Designing an antibody against a Clostridium DUF4351 protein

The target is a DUF4351 domain-containing protein from Clostridium, possibly just one domain of it: MTDLGKSLIQEGIEKGKAEGIEEGKAELLIKQLMKKFKKVPNEYKEKIKTLPKETIELIAIDIFELNSVEELERYF

The starting antibody Fv, with its heavy chain (HC) and light chain (LC) each numbered sequentially, is: VH: EVQLVQSGAEVKKPGESLKISCKGSGYSFTNYYIGWVRQMPGKGLEWMGIIYPGDSDTRYSPSFQGQVTISADKSISTAYLQWSSLKASDTAMYYCARIGDRETYYEFWGQGTLVTVSS VL: DIQMTQSPSSLSASVGDRVTITCRASQSIFSFLNWYQQKPGKAPKLLIYAASNLQSGVPSRFSGSGSGTDFTLTISSLQPEDFATYYCQQQTLFRATFGQGTKVEVK

A model of the two together, with the target as the first chain:
């Protein structure tokens, strides 16, 4: 395996781990929201998946203060 | 240019009502949360609650829920803190503060309103 | 509810000293931790937001670090104007909690 081939493989691993971690955080938040509100509109699920890491973390701390799923609009 | 100007000092007796004010200027009043903070004499800062003047959504610290009312009048860019029946333990400095553009800190503060409640 | 514990409650220091103040959250608050300075008779002033970001106009001798539950404010070389009380604070969109404060006094 060439040095270029090894570098491309390692780059792919690092990129995959970063994307997986962010997707995991968004997925966990969505599960917590569904547990609290029973249903979360698909529009909101899709928006959550595109939020910056910091915003996902902010919602995760605030989740017990949310009175309705519509309050997620404050974070978008 | 953002400013928060609070109403003047108050001297009250236990059982009296009180409404103090915080007028915001230099920004779009309805687009930023305003928080209220108590500081008892010689003590630290205590977060009381927050209001979003755009829709009057109001949240309270558990320690202050039912003890005070936070409100706003967006037509005059003013937030309020009020008591229906003051206690001597309400003697404190009260600050209003506005969040910064990133929303998770208080960037602008009023000058404070000293409330003294004594027999 | 999230509790914020500062240490120490007070300290005595001289101009030029390195001062370190710590803050511990009762649960992870990620990096949503702010530091404020308050002088007698004045409103608090924001120093650091999001754990480590220096607010505009704040001298570079102030720095913040940490994430999760343990946070530190450092003043690398204390100046006469730095004798004050310092508060940590967690803040999200709907809630905030202050630490009890740390008074930095002249030795």
């Amino acid at each position: 395996m060439t040095d270029l081939g090894k570098s491309l493989i390692q780059e792919g691993i690092e990129k995959g781990k970063a994307e997986g971690i962010e997707e995991g955080k968004a997925e966990l938040l969505i599960k917590q929201l569904m547990k609290k509100f029973k249903k979360v509109p698909n529009e909101y699920k899709e928006k959550i998946k595109t939020l910056p890491k910091e915003t996902i973390e902010l919602i995760a701390i605030d989740i017990f203060e949310l009175n309705s799923v519509e309050e997620l609009e404050r974070y978008f | 240019e953002v400013q928060l100007v609070q109403s003047g000092a108050e001297v009250k007796k236990p059982g009296e009502s009180l409404k103090i004010s915080c007028k915001g200027s230099g920004y779009s009043f309805t687009n930023y949360y305003i928080g209220w903070v108590r500081q008892m004499p010689g003590k630290g800062l205590e977060w009381m609650g927050i209001i979003y003047p755009g829709d009057s959504d109001t949240r309270y610290s558990p320690s202050f829920q039912g003890q005070v009312t936070i409100s706003a009048d967006k037509s005059i860019s003013t937030a309020y803190l009020q008591w229906s029946s003051l206690k001597a333990s309400d003697t404190a400095m009260y600050y209003c503060a506005r969040i910064g553009d990133r929303e998770t800190y208080y960037e602008f503060w009023g000058q404070g309103t000293l409330v003294t409640v004594s027999s | 509810d999230i509790q914020m514990t500062q240490s120490p409650s007070s300290l005595s220091a001289s101009v030029g000293d390195r001062v370190t103040i710590t803050c511990r959250a009762s649960q992870s608050i990620f990096s949503f931790l702010n530091w404020y300075q308050q002088k007698p008779g004045k409103a608090p002033k924001l120093l650091i937001y999001a754990a480590s970001n220096l607010q505009s106009g704040v001298p570079s001798r102030f720095s913040g670090s940490g994430s999760g539950t343990d946070f530190t404010l450092t003043i690398s070389s204390l100046q006469p104007e730095d004798f004050a009380t310092y508060y940590c604070q967690q803040q999200t969109l709907f809630r905030a909690t202050f630490g009890q404060g740390t008074k930095v006094e002249v030795k």

Everything said here about structures and binding is predicted by computation rather than measured.

What do HC I99L and G100A do to the starting design? The variant ranks lower. Neither CDR-H3 residue has a steady hold on the target beforehand, and afterwards the model cannot place the antibody reliably. The contacts do not explain the drop, and the start remains the working design.

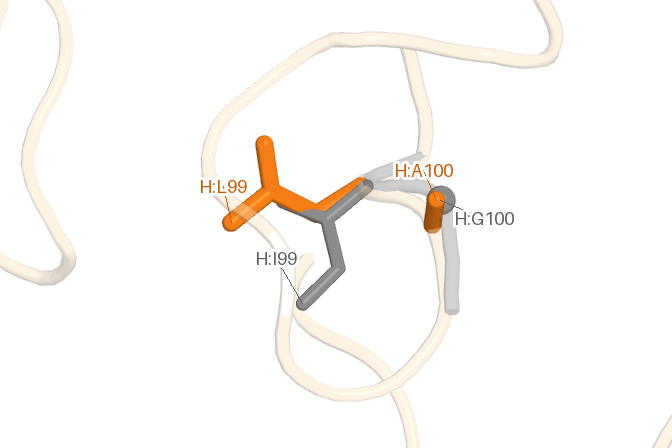
HC I99L and G100A are laid onto the earlier pose, with no target residue near enough to draw; close-ups show old side chains in gray, new ones in orange and target residues in blue. In every panel, a dashed line is a polar contact in that particular model; a bond that most other predictions lack is treated as absent in the text.

How do LC F30V, T92I and F94Y fare together? They score far below the working design, with no dependable pose. In CDR-L1, F30 lies against target E57 and I61. In CDR-L3, T92 touches target L58 and I61 and hydrogen-bonds to D62, while F94 meets D62, E65, L66 and Y75. Valine offers less surface, isoleucine has no hydroxyl and tyrosine adds one, so any of the three could be responsible.

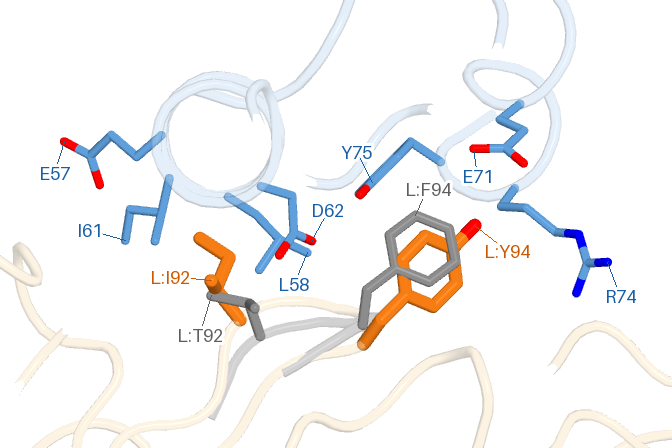
LC F94Y and T92I are overlaid on the earlier pose near target L58, I61, D62 and Y75.

What happens with HC I99L, HC R102K and LC F94K? Predicted affinity is higher, and this becomes the working design. LC K94 keeps contact with target D62 and E65 and forms a salt bridge with E71, so a positive charge plausibly suits this acidic patch. HC K102 rests on target Y75 and F76, where arginine had no stable contact, while HC L99 stays clear. Nearby, HC D57 loses its salt bridge to target R74. The gain belongs to the set as a whole.

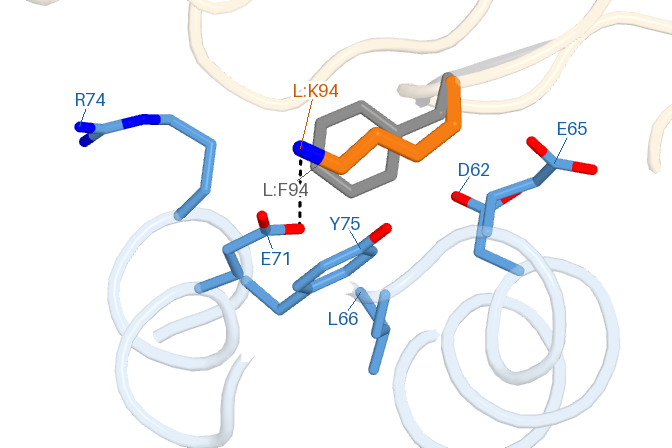
LC F94K is shown among target D62, E65, L66 and E71.

What follows from HC Y52D with LC F32Y? This trial ranks far worse, and the predicted complex becomes uncertain. In the working design, HC Y52 in CDR-H2 leans on target R74, and LC F32 in CDR-L1 covers target E57, L58 and I61. Aspartate could in principle pair with arginine but gives up the ring's broad surface, and the added hydroxyl at LC 32 may fit poorly against the helix.

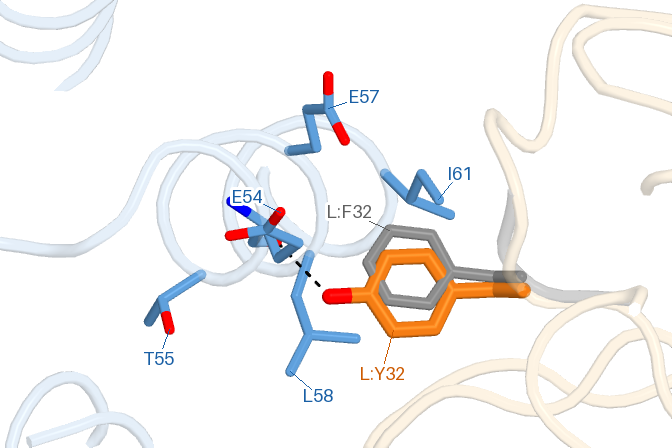
LC F32Y appears beside target E54, E57, L58 and I61.

Where do HC Y52R, LC I29V and LC R95N leave the design? By the model, it is less likely to bind. HC R52 no longer holds target R74, whose charge it shares, and HC D55 loses its salt bridge to R74 as HC D57 regains one. LC N95 trades a salt bridge with target E65 for hydrogen bonds to D62 and the I61 backbone. LC 29 only grazes target I61 either way. The new bonds apparently do not repay the losses.

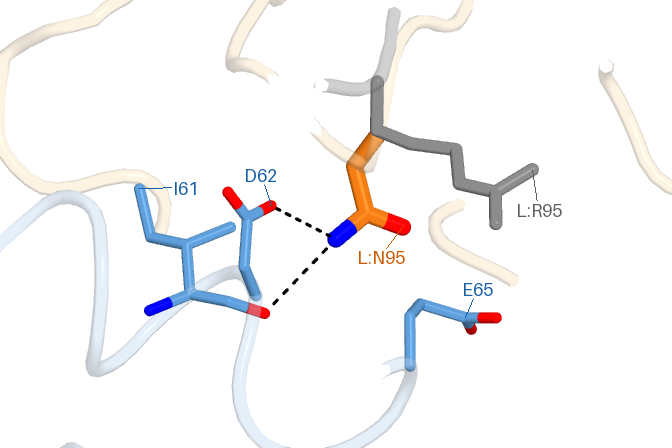
LC R95N is shown near target I61, D62 and E65, with the old binder laid onto the new pose.

What is the effect of HC T104N, LC F30Y and LC L93P? The design ranks much lower, and no convincing pose emerges. HC T104 and LC L93 both touch target L58; L93 also meets Y75 and hydrogen-bonds to D62 through its backbone. Proline has no backbone NH to donate, and the other two substitutions put more polar groups by target L58 and I61. Each is a possible cost.

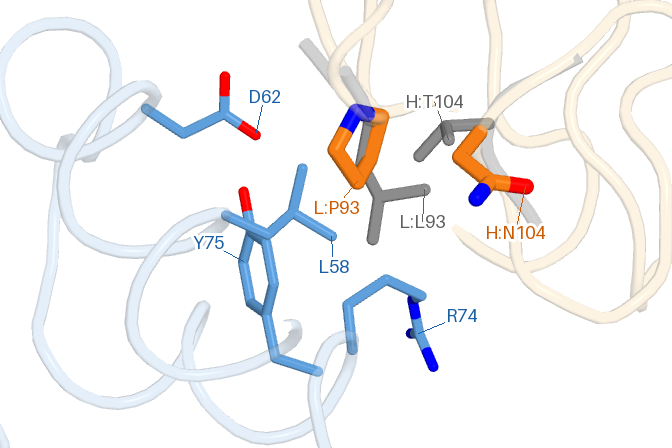
LC L93P and HC T104N are overlaid on the earlier pose by target L58, D62, R74 and Y75.

How does the model judge HC K102Y with LC K94Y? Predicted affinity is far lower, and the binding arrangement is unresolved. The lysines had linked HC 102 to target Y75 and F76, and LC 94 to target D62, E65 and E71. Tyrosine cannot make the salt bridge to E71, though the trial does not separate the two substitutions.

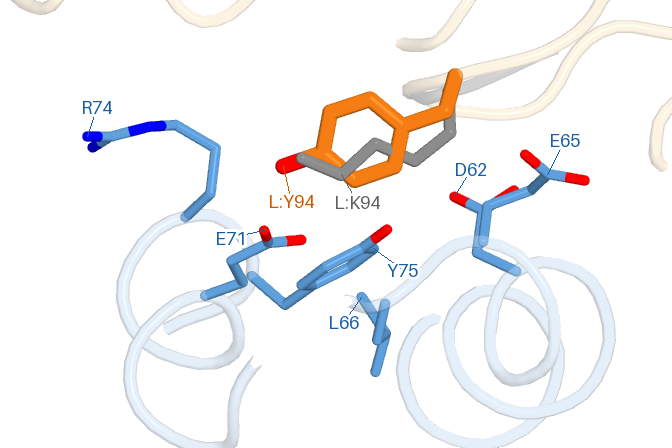
LC K94Y is placed on the earlier pose among target D62, E65, L66 and E71.

What comes of HC Y33K and LC L93F? The pair scores below the working design. LC F93 retains leucine's contacts with target L58, D62 and Y75. In CDR-H1, however, K33 loses the tyrosine's contact with target R74, and HC Y52 lets go of that arginine too. Disturbance around R74 is a plausible cause, although the bulkier F93 may contribute.

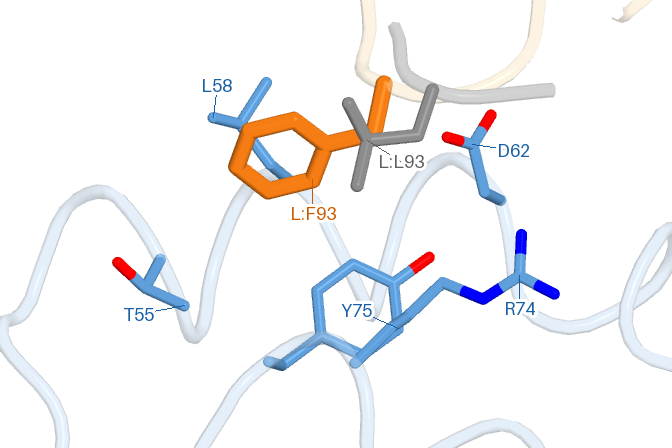
LC L93F sits beside target L58, D62, R74 and Y75.

What about HC G100A paired with LC Q90N? The variant ranks higher and is adopted as the working design. Neither new residue makes a lasting contact: LC 90 gives up a faint touch on target I61, and LC K94 loses a backbone hydrogen bond to target D62. These contacts do not account for the gain. HC L99 and A100, which lost as a pair earlier, are now both present, so their surroundings seem to matter.

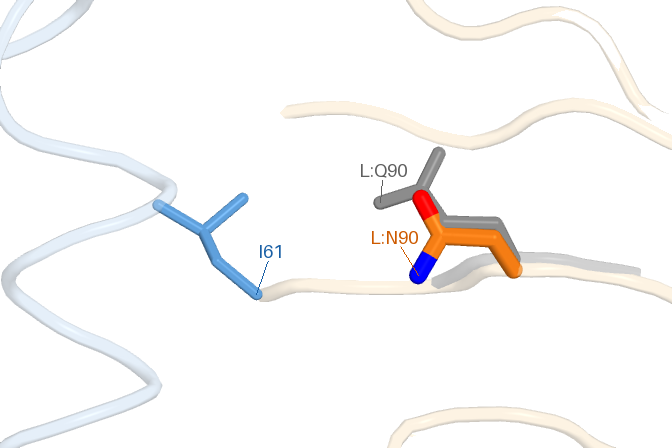
LC Q90N is shown with target I61.

How do HC Y52D, LC F30H and LC F32L compare? They rank far worse, leaving no trustworthy pose. HC Y52 had rested on target R74, while the two LC phenylalanines together covered target E54, E57, L58 and I61. Histidine is more polar and leucine is smaller, so lost packing could be at work on both chains.

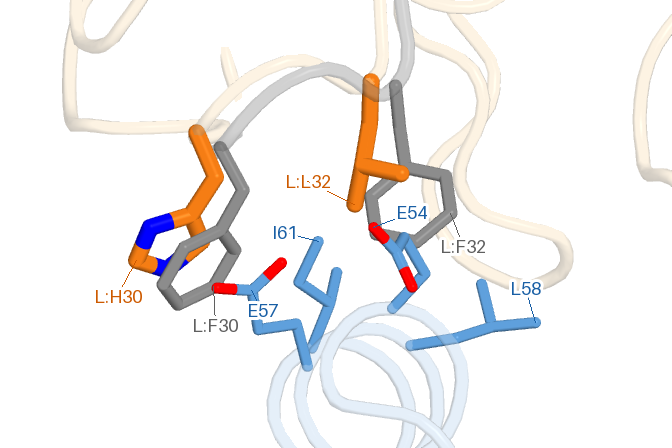
LC F32L and F30H are laid onto the earlier pose along target E54, E57, L58 and I61.

What changes with HC R59S and LC L93Q? The design is much less likely to bind, by the model, which finds no settled placement. HC R59 in CDR-H2 had a salt bridge with target E71 and a hydrogen bond to the E65 backbone, both probably beyond serine's reach. Glutamine puts a polar amide where LC L93 nestled among target L58, R74 and Y75.

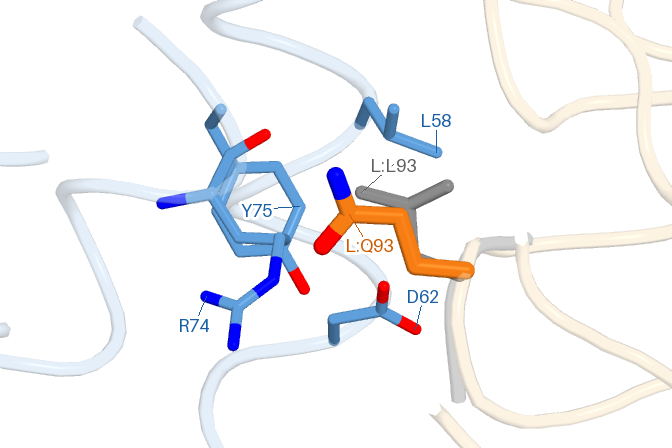
LC L93Q is overlaid on the earlier pose amid target L58, D62, R74 and Y75.

And if HC R59S comes with HC D57G? This pair scores above the working design and replaces it. Neither new residue holds the target, so the bonds from HC R59 are gone, but so is the negative charge of HC D57 beside target E71. Relief of that repulsion may outweigh the loss. Since R59S is tolerated here, suspicion for the previous trial shifts toward LC L93Q, though serine may also depend on having glycine at HC 57.

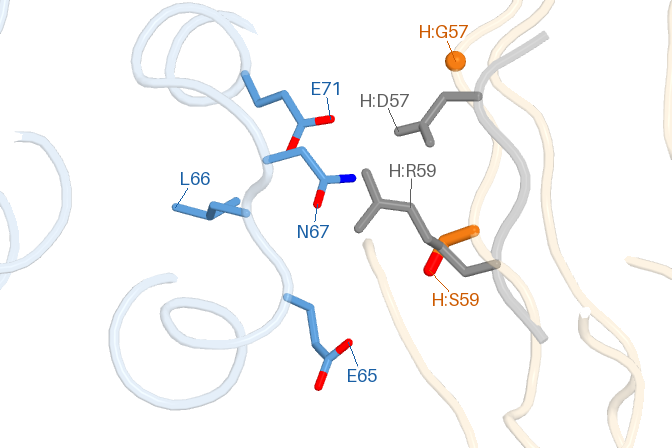
HC R59S and D57G are shown near target E65, L66, N67 and E71.

What results from HC Y33W and LC L93H? Predicted affinity falls a long way. Tryptophan packs against target R74, which HC Y33 now only brushes. But LC H93 makes just glancing contact with target L58, D62 and Y75, losing leucine's close fit and backbone hydrogen bond, and LC K94 ends up near the like charge of target R74. The loosened CDR-L3 is the likelier explanation.

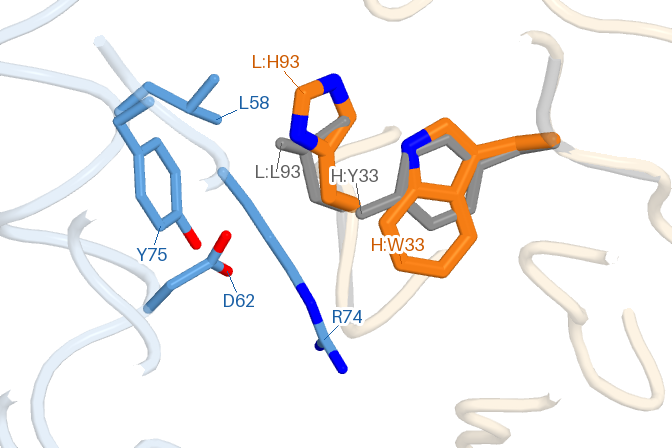
LC L93H and HC Y33W appear with target L58, D62, R74 and Y75, the old binder laid onto the new pose.

How do LC F32Y and L93P behave in combination? They rank far lower, without a reliable pose. Both original residues touch target L58, so the pair alters packing around that leucine from two loops while also threatening the backbone hydrogen bond to target D62.

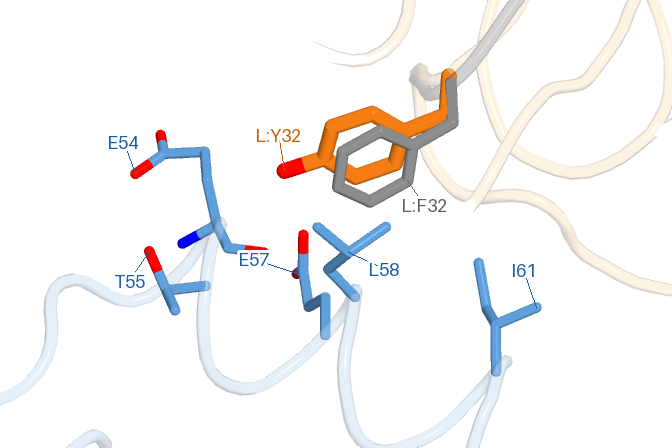
LC F32Y is set on the earlier pose beside target E54, E57, L58 and I61.

What do HC Y33Q, LC F30G and LC F32G bring? The variant scores far below the working design, and its placement is unclear. HC Y33 had only a light touch on target R74, whereas the glycines remove both rings covering target E54, E57, L58 and I61, probably the greater loss.

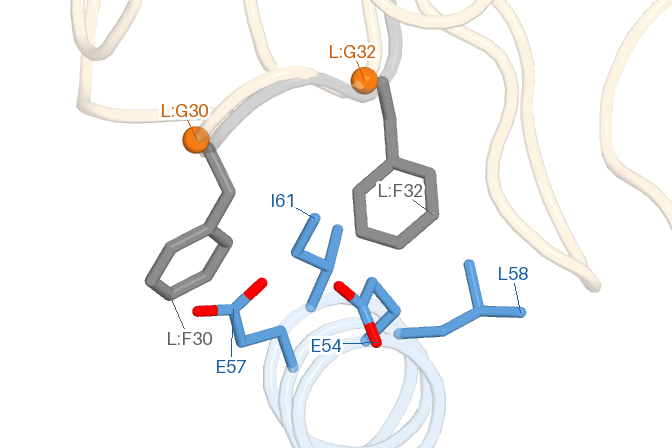
LC F32G and F30G are overlaid on the earlier pose next to target E54, E57, L58 and I61.

The best design carries HC D57G, R59S, I99L, G100A and R102K with LC Q90N and F94K. It ranks far better than the start and has a confidently predicted interface: VH: EVQLVQSGAEVKKPGESLKISCKGSGYSFTNYYIGWVRQMPGKGLEWMGIIYPGDSGTSYSPSFQGQVTISADKSISTAYLQWSSLKASDTAMYYCARLADKETYYEFWGQGTLVTVSS VL: DIQMTQSPSSLSASVGDRVTITCRASQSIFSFLNWYQQKPGKAPKLLIYAASNLQSGVPSRFSGSGSGTDFTLTISSLQPEDFATYYCQNQTLKRATFGQGTKVEVK

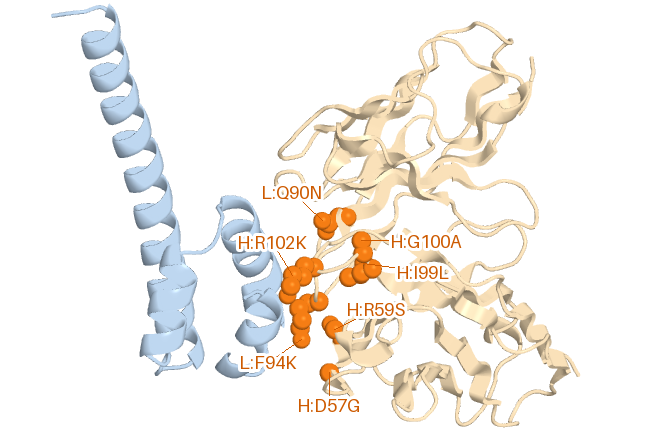
The final complex shows the target in pale blue and the binder in pale orange, with side chains that differ from the start as orange spheres.

Because substitutions always came in groups, the preferences at single positions are inferences. The predictions favor nonpolar cover for the target helix around L58 and I61: phenylalanines at LC 30 and 32, and leucine at LC 93, which also reaches target R74 and Y75. Threonines at HC 104 and LC 92 complete this patch, and the LC 92 side chain and LC 93 backbone are well suited to hydrogen bonding with target D62.

For the target's acidic residues, the predictions favor positive side chains, with LC K94 pairing with E71 and LC R95 with E65. Target R74 suits the ring of HC Y52 and the negative charge of HC D55, while small, uncharged residues serve at HC 57 and 59. They disfavor like charges facing target E71 or R74, smaller or more polar replacements for the CDR-L1 phenylalanines, tyrosine at LC 94, and proline or polar side chains at LC 93.